# Designing a minibinder against a CBS-domain protein

The target is a putative signal transduction protein with CBS domains from Gammaproteobacteria, possibly represented here by a single domain.

Target sequence: MSAPKVTVQQVMTHRFVALDGIATVAEGVRQLREAGADALIINKRDSHDEYGLVLLSDIGKQVVARDRAADRVNLYEVMTKPVVSVSPQMDIRYCARLFERFSINQAPVEEAGAIVGLVSYRDLVLRGLE

The binder is a helical protein of 94 residues.

Starting sequence: DEREELEKEYREMIEEIENPQDRSIIKYIFKLLRRNGSKESLTKVKEIVEDYYEDESIIKHIIEILKLMLKYPDVFSDEQLEVIKELLEELIKR

The target site spans a helical face (Y94, R97, L98, R101, F102), the stretch K81–S87, nearby M90, a loop carrying H48 and E50, and E110 on a strand. All structures and binding outcomes here are computed, not measured. Each step makes substitutions in the parent, the best design so far, and is compared with it.

## Step 1: I25M/I48V

Would I25M/I48V bind any differently from the parent? Yes, much more weakly, by prediction. Binder I25 (helix 2) grazes target L98, while I48 (helix 3) rests against target F102. The variant has no reliable pose. A more flexible methionine or shorter valine may fit this hydrophobic patch poorly.

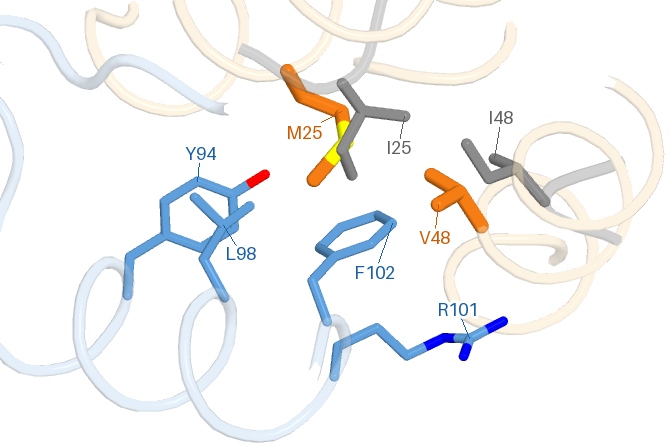
I25M/I48V near target L98 and F102, with old side chains gray, new ones orange and target residues blue. These views use one predicted model apiece and draw its polar contacts as dashes; the text counts only contacts that most of the models share.

## Step 2: L32V

Does L32V make binding tighter, looser or the same? Far looser, in the model. Binder L32, on helix 2, lies against target P82. Valine cannot be placed reliably, but being shorter and less suited to helices, it plausibly weakens that contact.

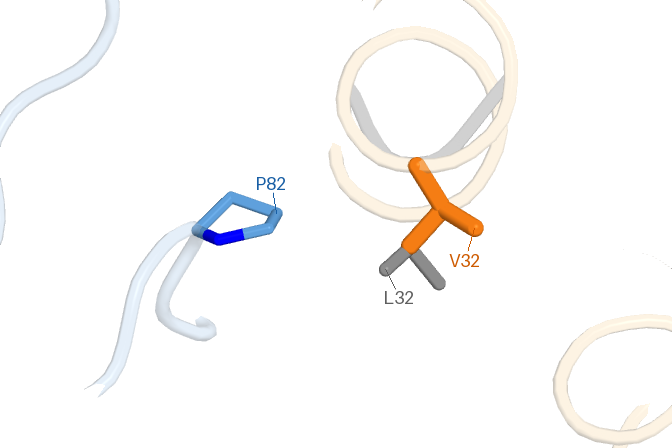
L32V laid onto the parent's pose, beside target P82.

## Step 3: I25L/K31Q

Is I25L/K31Q going to bind worse? Yes, it is predicted to be much worse, with no dependable pose. Binder K31 (helix 2) touches target E50 and P82, hydrogen-bonds to S85 and forms a salt bridge with E110. Neutral glutamine cannot keep that bridge, though reshaping I25 may also matter.

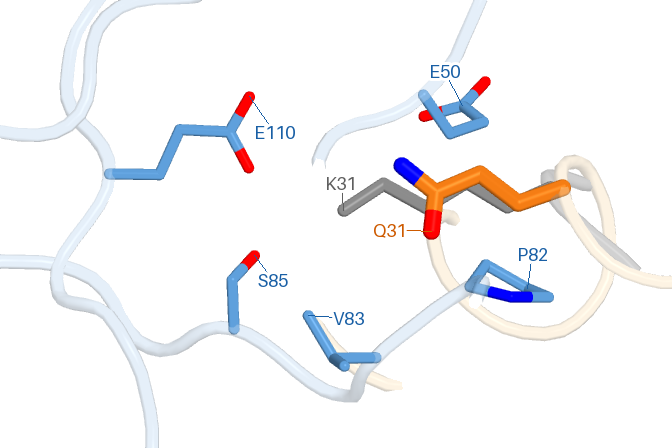
K31Q laid onto the parent's pose, near target E50, P82, S85 and E110.

## Step 4: P20F

How does P20F change affinity? It is expected to lower it. Binder P20, early in helix 2, contacts target M90. Phenylalanine may be too bulky here, but the variant's placement is too uncertain to tell.

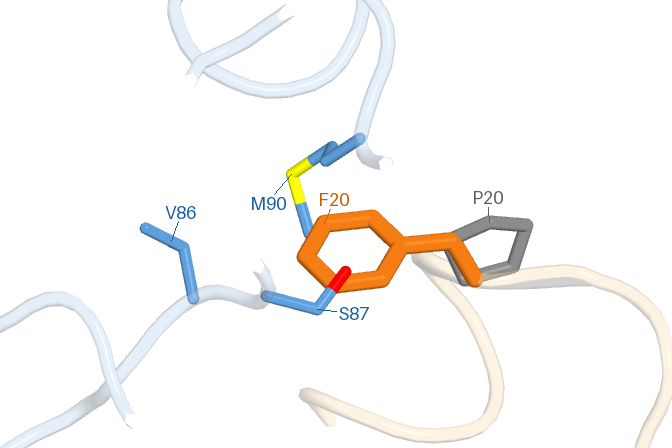
P20F laid onto the parent's pose, near target S87 and M90.

## Step 5: I25L/L32D

Would I25L/L32D alter binding? Yes, the model makes it far weaker, without a trustworthy pose. Aspartate puts a charge where leucine covers target P82, a likely penalty. I25L, near target L98, again has company, so its own effect is unknown.

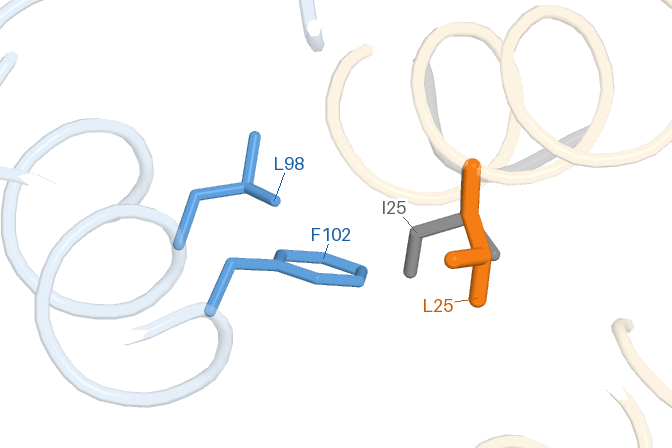
I25L laid onto the parent's pose, near target L98 and F102.

## Step 6: I25Y/Y52D

What is the verdict on I25Y/Y52D? Predicted binding is looser, and the pose is unresolved. Binder Y52 (helix 3) leans on target R101 and hydrogen-bonds to it. Aspartate offers a complementary charge but loses the ring, while tyrosine at 25 may crowd target L98.

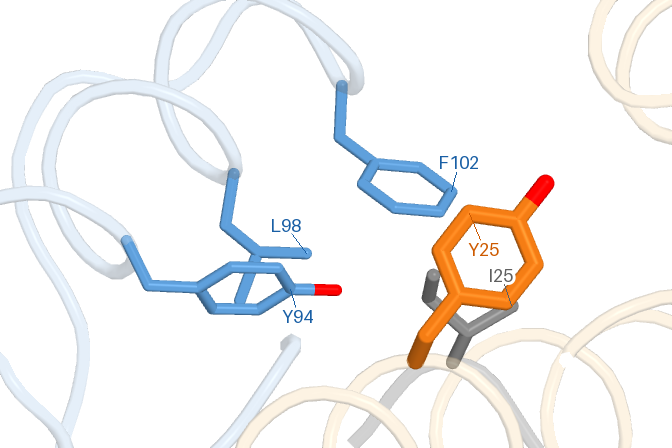
I25Y near target Y94, L98 and F102.

## Step 7: P20Q/Q21E

Will P20Q/Q21E bind worse? No, better, according to the prediction. Binder Q20 keeps proline's contact with target M90 and adds a hydrogen bond to S87. Next door, E21 only brushes target M90, Y94 and L98, whereas Q21 sat against Y94. The hydrogen bond is a plausible cause, though neither substitution is isolated. This variant becomes the parent.

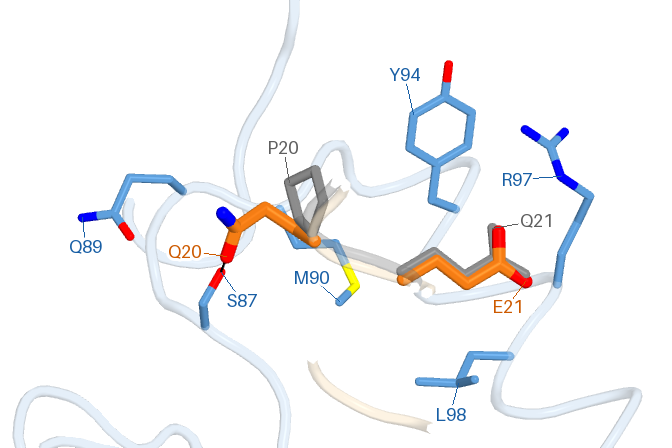
P20Q/Q21E near target S87, M90, Y94 and L98.

## Step 8: S24M/L32V

What does S24M/L32V do to affinity? It lowers the predicted affinity sharply, leaving no credible pose. Binder S24 (helix 2) hydrogen-bonds to the backbone of target S85, which methionine's side chain cannot replicate. However, L32V alone was already damaging and may suffice to explain this.

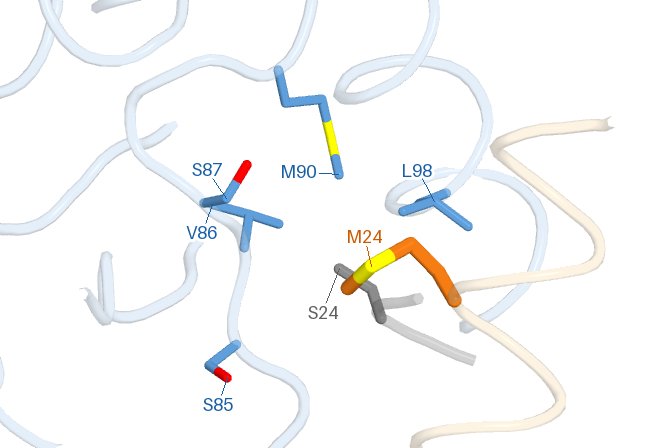
S24M laid near target S85, V86 and S87.

## Step 9: K27T/R35K

Would K27T/R35K bind differently? No, essentially the same in the model. Binder K27 (helix 2) skims target S85 and E110; threonine reaches only S85. In the following loop, R35 rests on target K81 and P82, while lysine just grazes K81. Binder K31 also loses a hydrogen bond to target V83's backbone. The contacts do not explain why these losses are tolerated. The parent stays.

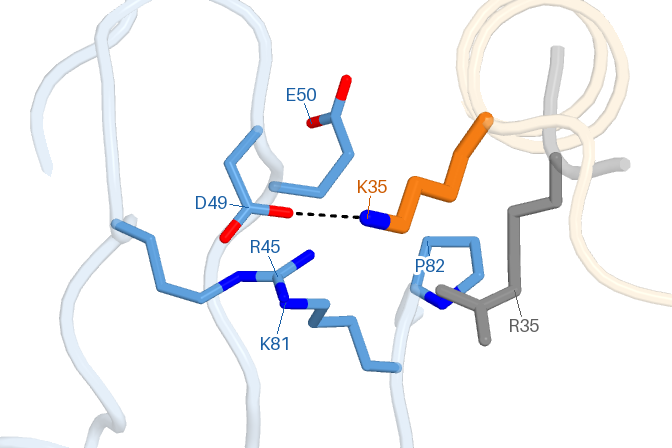
R35K near target E50, K81 and P82.

## Step 10: R35L/K44R

Is R35L/K44R tighter, looser or unchanged? Tighter, as computed. Binder L35 keeps the contacts with target K81 and P82 and adds E50, while removing a positive charge beside K81. On helix 3, R44 reaches target F102, where K44 had no lasting contact. Either could help, and both carry forward.

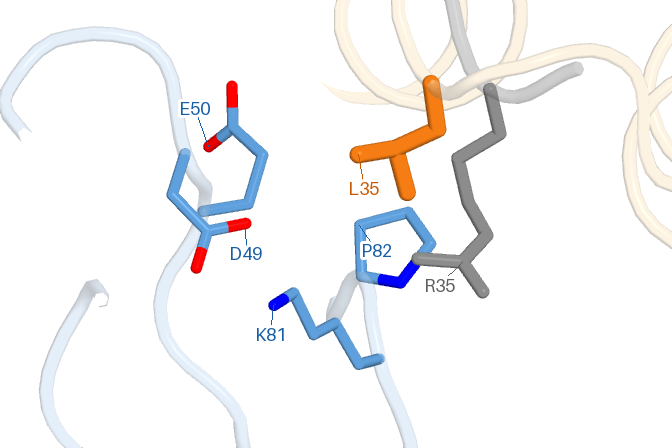
R35L near target E50, K81 and P82.

## Step 11: E21D

Is E21D going to bind worse? Yes, that is the prediction. Binder E21 lightly touches target M90, Y94, R97 and L98. Aspartate settles against Y94 alone, and binder I25 loses its packing with L98. The charge is unchanged, so shorter reach or poorer helix formation may be responsible.

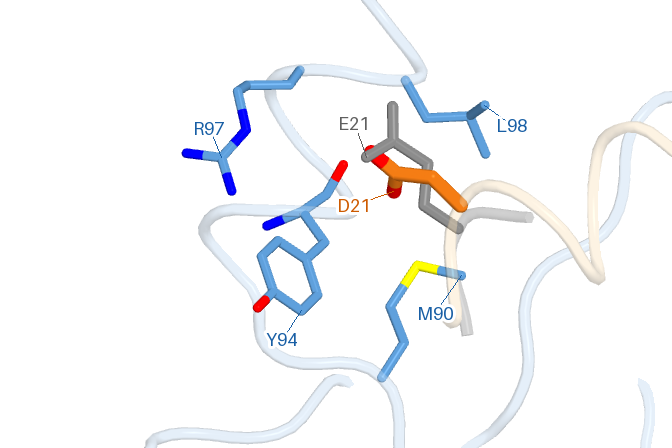
E21D near target M90, Y94, R97 and L98.

## Step 12: E21Y

How does E21Y affect affinity? It raises the modelled affinity. Glutamate's glancing contacts give way to firm packing against target Y94, R97 and L98. A broad ring suits aromatic and aliphatic neighbors and can lie along an arginine, which probably explains the gain. This becomes the parent.

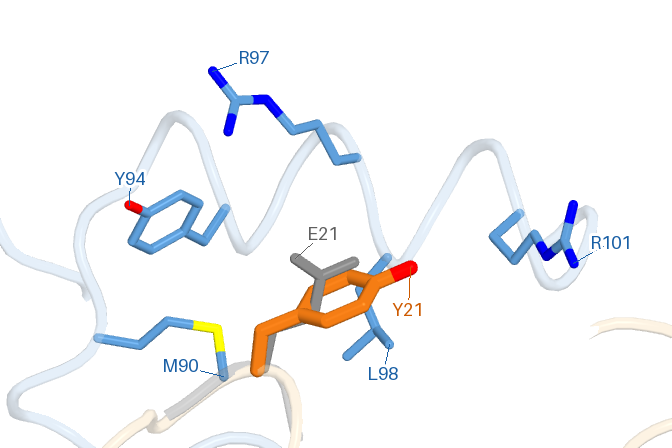
E21Y near target Y94, R97 and L98.

## Step 13: Y21E/D51I

Would Y21E/D51I change binding? Yes, it is expected to weaken. Binder E21 trades the ring's packing for a salt bridge with target R101. On helix 3, I51 leans on R101, replacing D51's backbone hydrogen bond to it. Binder Y52 gains contact with target F102, but K27 loses a salt bridge to target E110, and K31 its bond to target V83. Given step 12, losing tyrosine probably contributes.

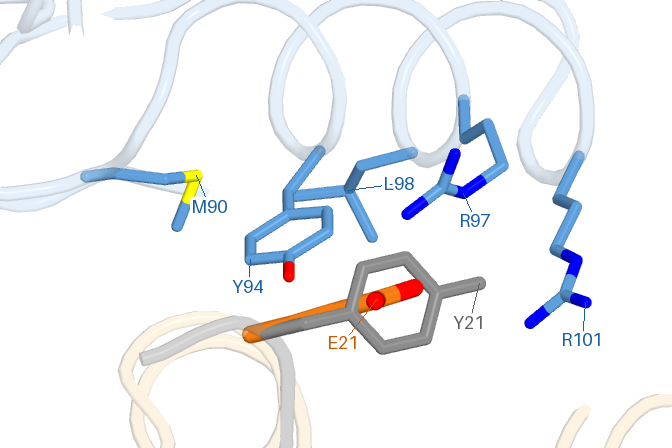
Y21E near target Y94, R97, L98 and R101.

## Step 14: R3S/E7Q

What is the verdict on R3S/E7Q? Predicted binding is about the same. On binder helix 1, S3 hydrogen-bonds to target H48 where arginine lay against it, and Q7 loses glutamate's faint touch on H48. This edge seems tolerant. Neither substitution is kept.

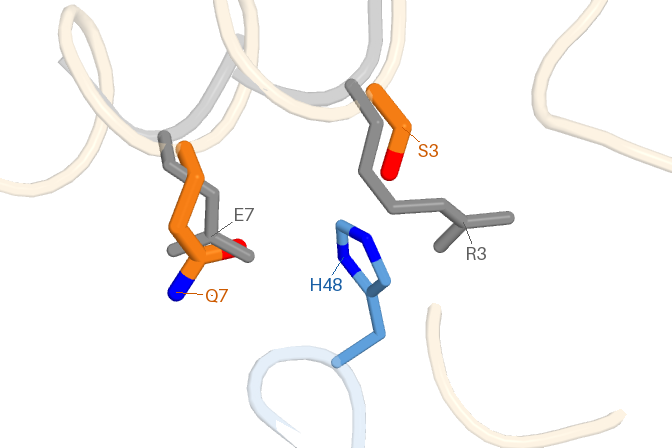
R3S/E7Q near target H48.

## Step 15: E40D/E47R

Will E40D/E47R bind worse? No, about equally in the model. Neither helix 3 position contacts the target consistently, before or after. Binder D51 loses its backbone hydrogen bond to target R101 at no evident cost. The parent stays.

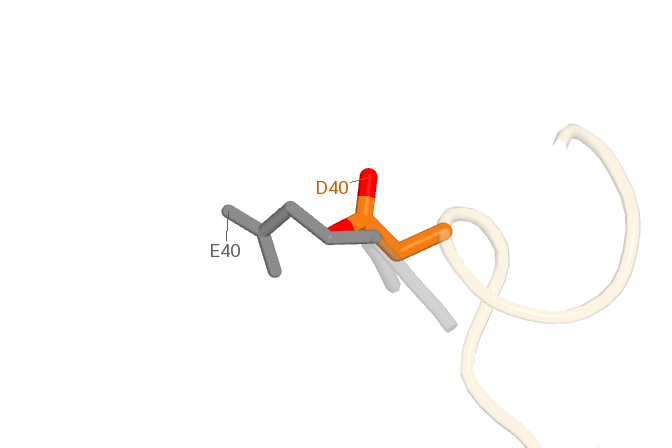
E40D, with no target residue close enough to draw.

## Step 16: Y28L/L35H

How does Y28L/L35H change affinity? It greatly lowers the predicted affinity. Binder Y28 (helix 2) spans target P82, V83, V84 and F102; leucine reaches only V84 and F102. H35 retains target K81 and P82 but loses E50. The smaller footprint at 28 is a likely cause, though histidine may contribute.

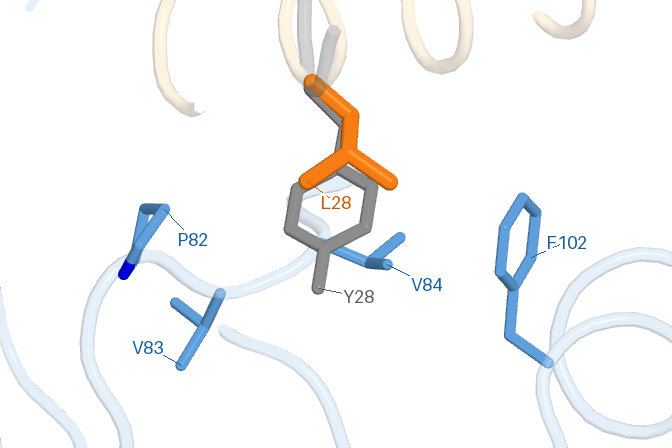
Y28L near target P82, V83, V84 and F102.

## The resulting design

The best design comes from step 12. It carries P20Q/Q21Y/R35L/K44R and is predicted to bind far better than the start, with a confidently modelled interface.

Final sequence: DEREELEKEYREMIEEIENQYDRSIIKYIFKLLRLNGSKESLTRVKEIVEDYYEDESIIKHIIEILKLMLKYPDVFSDEQLEVIKELLEELIKR

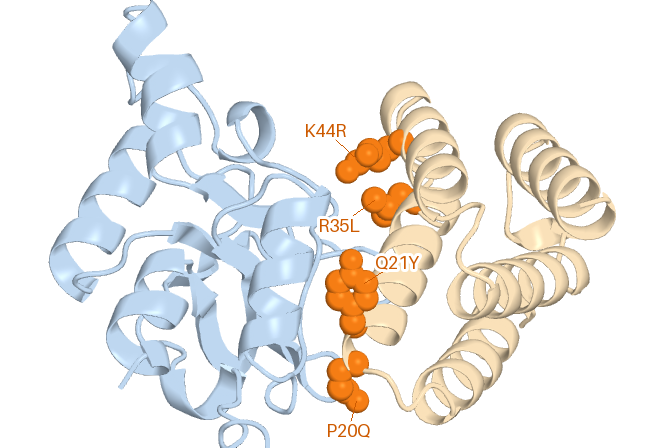
The final complex, with the target pale blue, the binder pale orange and side chains that differ from the start as orange spheres.

## What this target wants

The predictions favor an interface carried by binder helix 2. Its best-isolated preferences are tyrosine at 21, against target Y94, R97 and L98, and leucine at 32, against target P82.

Evidence from paired substitutions is less direct. It favors keeping Y28 across target P82–V84 and F102, I25 and I48 at the target's L98/F102 patch, and Y52 against target R101. Among polar residues, it favors glutamine at 20 for target S87 and lysine at 31 for target E110, while S24 supplies a bond to target S85's backbone. L35 and R44 help as a pair, although R44's contact does not persist in the final model.

The predictions disfavor phenylalanine at 20, acidic residues in place of Y21, and shorter side chains at 32 and probably 28. Binder positions 3, 7, 40 and 47 appear more forgiving.